# Side-chain swaps in a minibinder against glutathione transferase

The target is a glutathione transferase from Pseudomonadota.

Target sequence: MIKLHHLDYSRSHRVLWLLEELGLPYELVRYPRTETFQAPEALKRVHPLGKSPVLEDGELQLSESSAILRYLNQRYGQGRFAPEPGTATWAHHEEWLDFVEASAWPPVLILIFGKRGDVGVLEPRGKPELDRVIGYLSDHLRGKTYIVDDRLTLADIQLSYLGAMVAMAGVLDDYPVFKAYFEGLRQLPGCQRAEAKGGKMLPDKL

Starting binder sequence: QKKKMTKAQQLSLAKRLAPKSSFTEEDLEAIEEAVEEADDDDEDVEGLTEEENEARVAEYMEEMQSFI

Predicted complex (target, then binder):
Amino acid sequence: MIKLHHLDYSRSHRVLWLLEELGLPYELVRYPRTETFQAPEALKRVHPLGKSPVLEDGELQLSESSAILRYLNQRYGQGRFAPEPGTATWAHHEEWLDFVEASAWPPVLILIFGKRGDVGVLEPRGKPELDRVIGYLSDHLRGKTYIVDDRLTLADIQLSYLGAMVAMAGVLDDYPVFKAYFEGLRQLPGCQRAEAKGGKMLPDKL
Amino acid sequence: QKKKMTKAQQLSLAKRLAPKSSFTEEDLEAIEEAVEEADDDDEDVEGLTEEENEARVAEYMEEMQSFI
């Protein structure tokens, strides 16, 4: 039995989306945000660092969304949401899977937390850094619907929540290519089913 | 959410983020310059050891990571 521990308004939407694309039976355990928009203490009972997503598959317990996406695609998807291993396209797919976690989160979090007033001396550097990161991504997206192939892959699913966070930072409109990409992903039926089950990627009020 | 960081703590945060981001050396220099030029009197520095300041920075970094 597959079980997904899913924090509302978080990266775990990526895993929920892939579960919907695969048509797998699963149990969804939802964790609401606290009144201060923090992960609740209950999540630490599943993951010592209080992080989501956490996937259970029988005796396997797995964290890290990219690892979970790869596992599900290989185990249950016959690899169909990724390019053929060993090809150049596959290598770029792997690069994009790592890109978000390695390069994109610091500037977007600086902007979000800067709007709260918490990191005022860092905030002026957040937008120029985000411009470079999203500019790089936008150059690769230009003229395309999906980042790697002409079809949905794990890389798109991984990148989708970056769009939600850039919107939460209030600057998505500054990046028209990326905005169109993100909004297009949200119209896909599997993404919509995931939002129906696990909640929207973004809270109604930002 | 009123977890304000001192200017020194914000610089320490920026240095921890730099290996995991595309912050350039120019970005770090700009942040260091902003720390030196900031007119922020909410410094939370009296009585805190270096270890206590770094613990606060680590706590804040974890909050940022858990936000997403």

All structures and effects here are computer predictions, with no laboratory measurement behind them.

## The binder's hydrophobic side chains

The first variant, Leu17→Trp + Val45→Ala + Ile68→Leu, is predicted to bind more tightly than the starting binder and becomes the template for further swaps. In helix 1, Leu17 touches only target Ile110, whereas the broad Trp ring also covers Pro106, Leu109 and Leu122. Position 45 has no lasting target contact either way. The C-terminal Leu68 keeps Ile's contacts with target Arg11, Trp105, Leu109 and Met165, including a hydrogen bond between its backbone and Arg11's. Trp17's wider coverage is a plausible cause, but the three swaps are not tested separately.

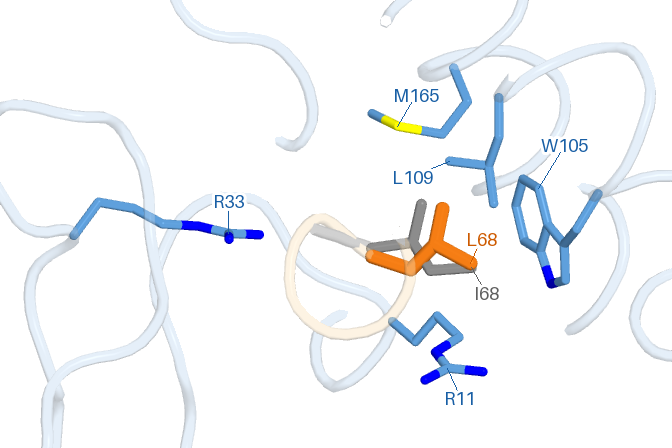
Ile68→Leu beside target Arg11, Trp105, Leu109 and Met165, with the old side chain gray, the new one orange and target residues blue. Throughout, dashed lines are the polar contacts of just the one model drawn; the text goes by what most predictions agree on, which may be fewer bonds.

With Phe23→Leu, the modelled interaction gets much weaker. In the loop after helix 1, Phe23 lies against target Leu122, Arg125 and Glu129, while the Leu variant cannot be placed reliably on the target. A flat ring may cover the carbon stems of those charged residues better than a smaller, branched side chain.

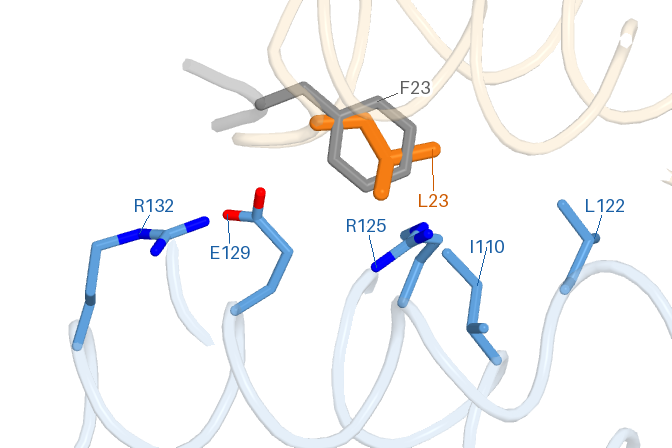
Phe23→Leu with target Leu122, Arg125 and Glu129.

Leu68→Val is also expected to reduce affinity sharply, and it leaves the binding mode uncertain. Leu and Ile both reach target Trp105, Leu109 and Met165, so Val, one carbon smaller, may fall short of filling this hydrophobic site.

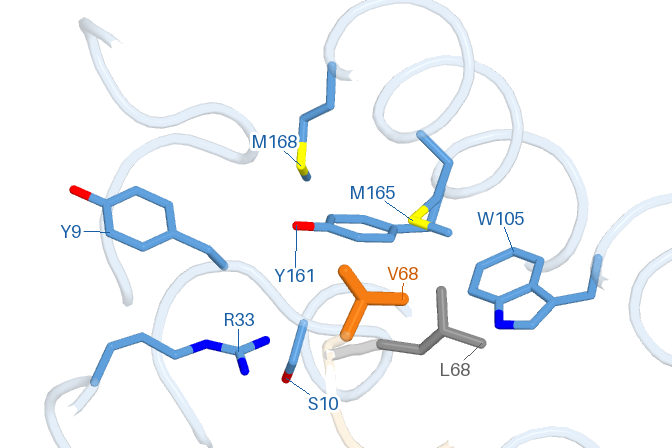
Leu68→Val near target Trp105, Met165 and Met168.

Next door, Phe67→Ile is predicted to be very harmful. At the end of helix 4, Phe67 nestles among target Phe37, Ile112, Phe113, Arg116, Met165 and Met168, and its backbone hydrogen-bonds to Arg33. No dependable arrangement emerges with Ile, which probably lacks the size and shape for this pocket of aromatic rings and methionines.

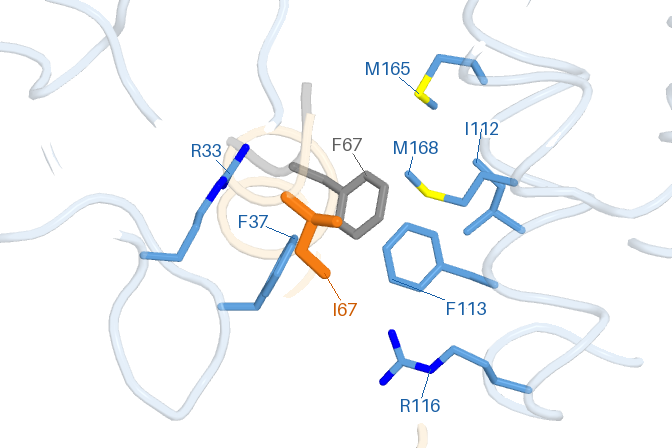
Phe67→Ile among target Phe37, Ile112, Phe113 and Met168.

The Leu68→Tyr variant is predicted to bind more weakly. Tyr keeps the backbone bond to target Arg11 and the contact with Met165, but trades packing against Arg11, Trp105 and Leu109 for Phe37, Ile112 and Met168. Binder Glu63 also loses hold of target Gln38. The ring seems to fit poorly where Leu sits.

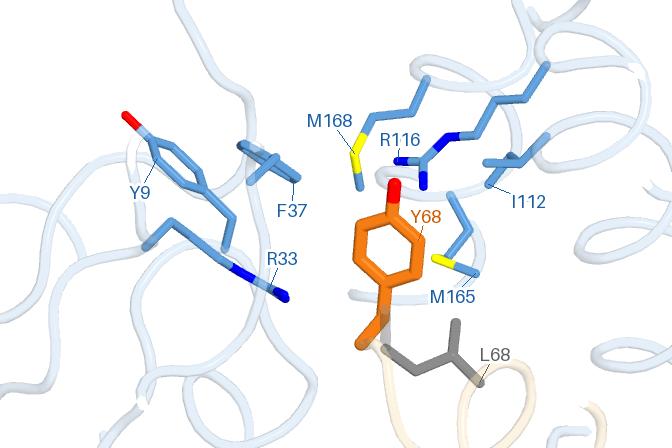
Leu68→Tyr near target Phe37, Ile112, Met165 and Met168.

## Helix 4 and the binder's loops

Gln65→Trp is expected to enhance affinity and is carried into the template. Gln65, in helix 4, only grazes target Arg11, whereas Trp rests against target Trp105, Pro106 and Leu109. Burying this nonpolar patch likely outweighs the loss of the hydrogen bond from binder Glu63 to target Gln38.

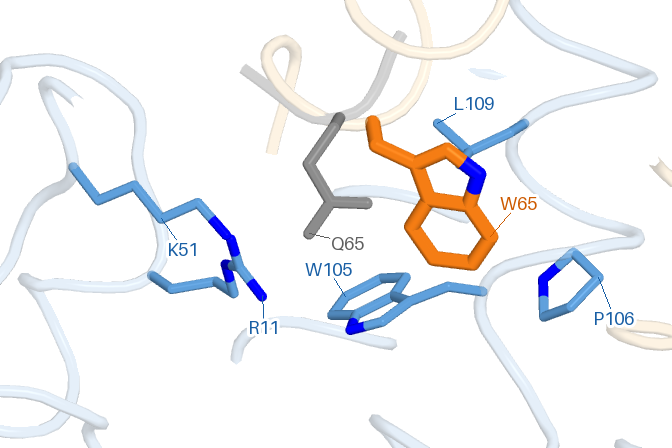
Gln65→Trp beside target Trp105, Pro106 and Leu109.

Ser22→Ala makes the modelled interaction far weaker, with no trustworthy placement of the binder. Ser22 touches target Glu129, and its backbone hydrogen-bonds to Glu129 and Arg132. Ala could in principle make the same backbone bonds, so the Ser hydroxyl may help shape the loop or suit its charged surroundings.

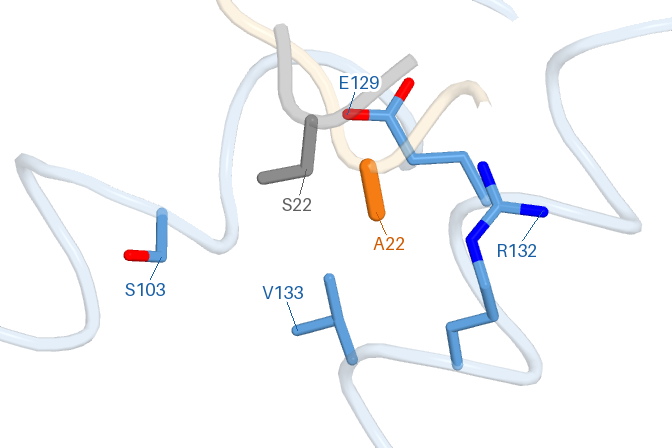
Ser22→Ala, overlaid on the template's pose, near target Glu129 and Arg132.

A large drop in affinity is predicted for Leu68→Phe. Like Tyr, Phe keeps the backbone bond to target Arg11 but leaves Trp105 and Leu109, settling against Ile112, Met165 and Met168. Binder Met5 also loses its contacts with target Asp118. Both rings appear to miss Leu's site, though the contacts do not show why Phe fares worse than Tyr.

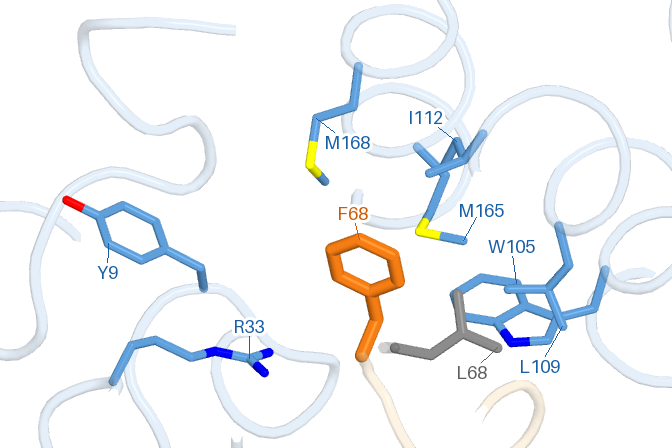
Leu68→Phe near target Trp105, Leu109, Ile112 and Met168.

Lys3→Ile, in the N-terminal loop, is predicted to be strongly harmful and leaves the complex poorly defined. Lys3 merely brushes target Asp118. A positive charge may be useful near that acid, but so faint a contact does not explain so large an effect.

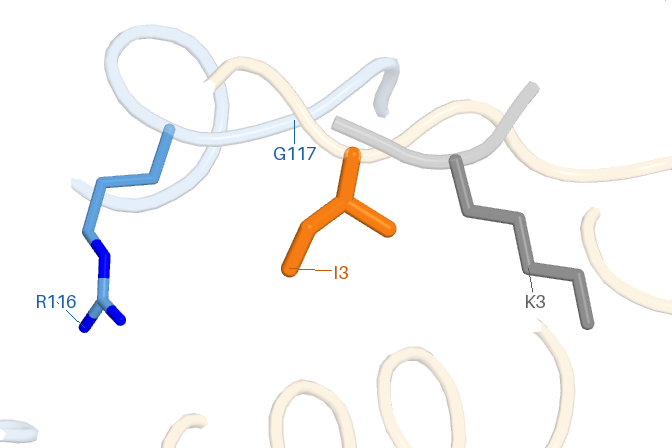
Lys3→Ile near target Arg116 and Gly117.

## Around target Val121 and Glu129

With Ala38→Leu, the modelled interaction gets stronger, and this variant becomes the template. Ala38, in the loop after helix 2, makes no persistent target contact, while the longer Leu reaches target Val121. That hydrophobic pairing may account for the gain, although other contacts shift too: binder Leu68 picks up target Met168, and binder Met64 loses target Leu109.

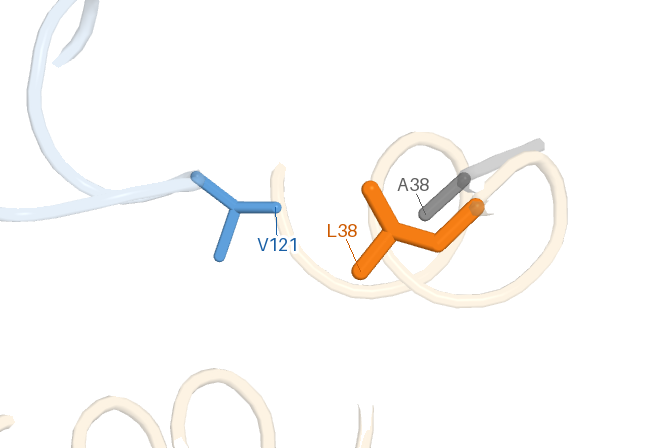
Ala38→Leu beside target Val121.

Phe23→Leu, tried again on this template, is once more predicted to bind far more weakly. Phe23 here touches target Ile110 as well as Leu122, Arg125 and Glu129, and the Leu variant again finds no convincing position. The repeat supports the idea that this site needs the ring's breadth.

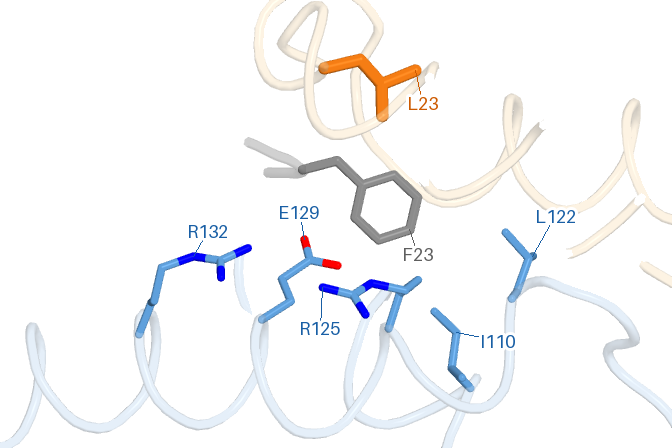
Phe23→Leu, overlaid on the template's pose, with target Ile110, Leu122, Arg125 and Glu129.

Ser21→Met is predicted to be harmless but no help, so the template keeps Ser. This loop residue skims target Pro106 and Glu129, while Met makes fuller contact with Pro107 and Glu129. Meanwhile, binder Ser22 loses its bond to target Arg132, and binder Phe23 loses target Ile110. The gains and losses may cancel.

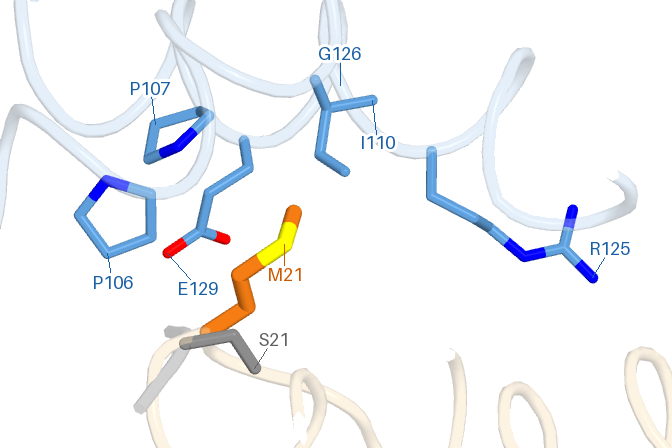
Ser21→Met near target Pro106, Pro107 and Glu129.

Val35→Leu, in helix 2, is predicted to be helpful and joins the template. Both side chains touch target Val121, but binder Ile31 now meets target Leu122, Met64 regains target Leu109, and Ser66 recovers a backbone bond to target Arg33. A few other contacts fade. Leu favors helices more than Val does and reaches farther, so it may seat this helix better.

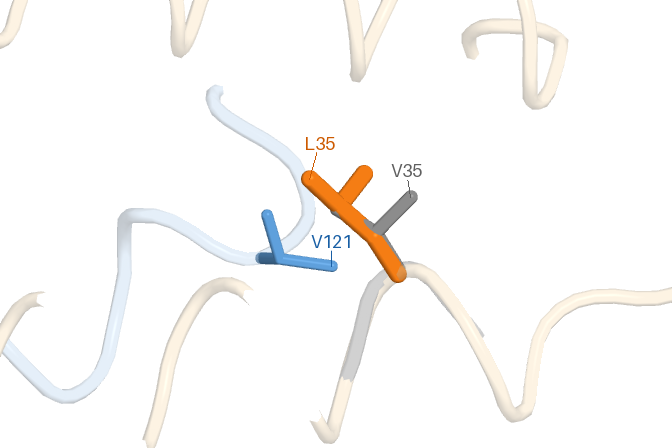
Val35→Leu beside target Val121.

## The two ends of the binder

Phe67→Tyr is expected to reduce affinity greatly. The ring still meets target Phe37, Phe113, Met165 and Met168, but loses Ile112, Arg116 and the backbone bond to Arg33. Neighboring binder Leu68 also slips off target Trp105. Together with the Ile result, this suggests a pocket that fits Phe closely and accommodates an added hydroxyl poorly.

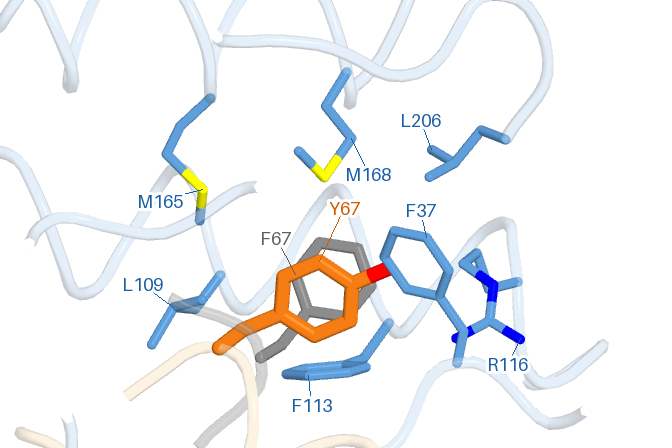
Phe67→Tyr among target Phe37, Phe113, Met165 and Met168.

The modelled interaction gets much weaker with Met5→Lys, which yields no reliable complex. Met5 lies against target Asp118 and Val119, with a backbone hydrogen bond to Asp118. Although Lys might pair with the acid, nonpolar contact with Val119 may matter more.

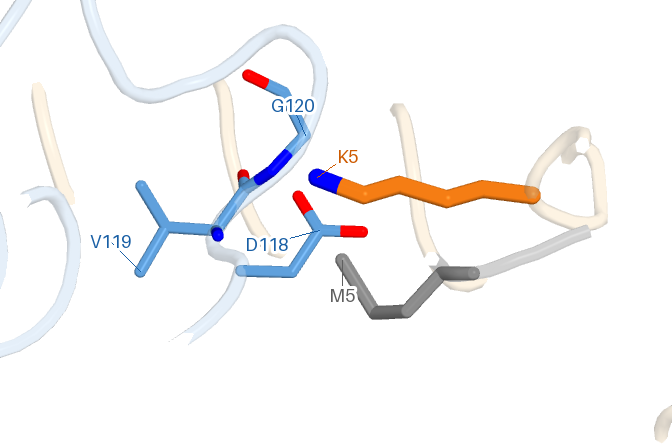
Met5→Lys, overlaid on the template's pose, near target Asp118 and Val119.

Lys3→Arg + Met5→Tyr + Met64→Ile is predicted to be very harmful, and the binder's position is again unresolved. The swaps alter Lys3's faint contact with target Asp118, Met5's hold on Asp118 and Val119, and Met64's packing against Leu109 and Phe113. Stiffer side chains may fit less well than the flexible methionines, but no single swap can be blamed.

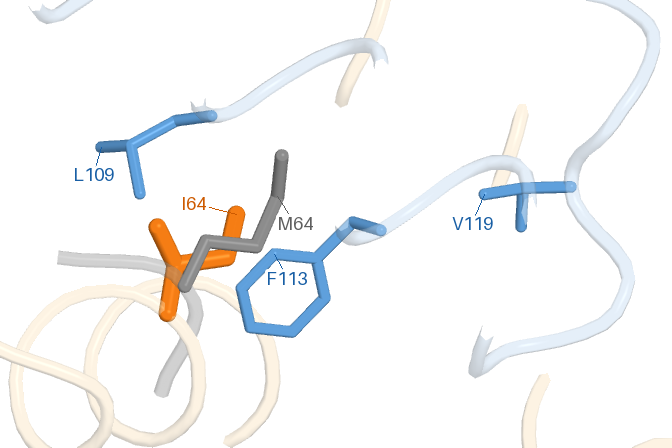
Met64→Ile near target Leu109, Phe113 and Val119.

## The resulting interface

The best design overall carries Leu17→Trp + Val35→Leu + Ala38→Leu + Val45→Ala + Gln65→Trp + Ile68→Leu. It is predicted to bind far more tightly than the starting binder, with a confidently modelled interface.

Final binder sequence: QKKKMTKAQQLSLAKRWAPKSSFTEEDLEAIEEALEELDDDDEDAEGLTEEENEARVAEYMEEMWSFL

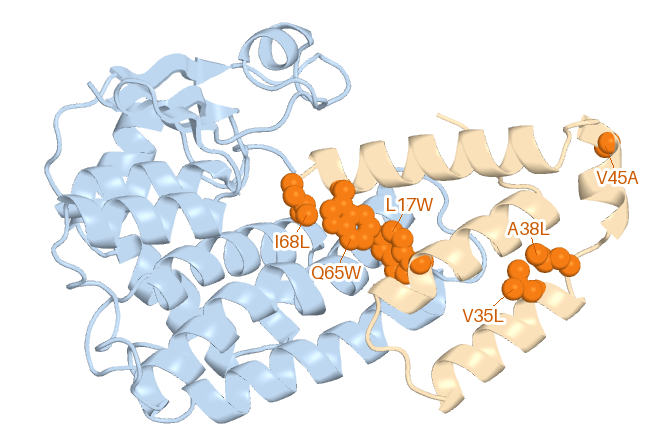
The whole final complex, with the target pale blue, the binder pale orange and side chains that differ from the start as orange spheres.

The predictions favor broad hydrophobic coverage of the target helix running from Trp105 to Phe113. Binder Trp17 and Trp65 both cover target Pro106 and Leu109, while Met64 and Tyr60 meet target Phe113. At the C-terminus, fit appears to matter more than bulk: position 67 favors Phe over Ile or Tyr, and position 68 favors Leu over Val or an aromatic ring.

Near target Arg125, Glu129 and Arg132, the models favor the ring of binder Phe23 and the small, polar Ser22, with Asp27 forming salt bridges to both arginines. Along the target loop from Asp118 to Leu122, they favor Met at binder position 5 and Leu at 35 and 38, although Leu38's contact with Val121 does not persist in the final model.

The swaps predicted to be worth avoiding are those that shrink Phe23, reshape Phe67 or Leu68, strip the hydroxyl from Ser22, put Lys at position 5 or, for less clear reasons, put Ile at position 3.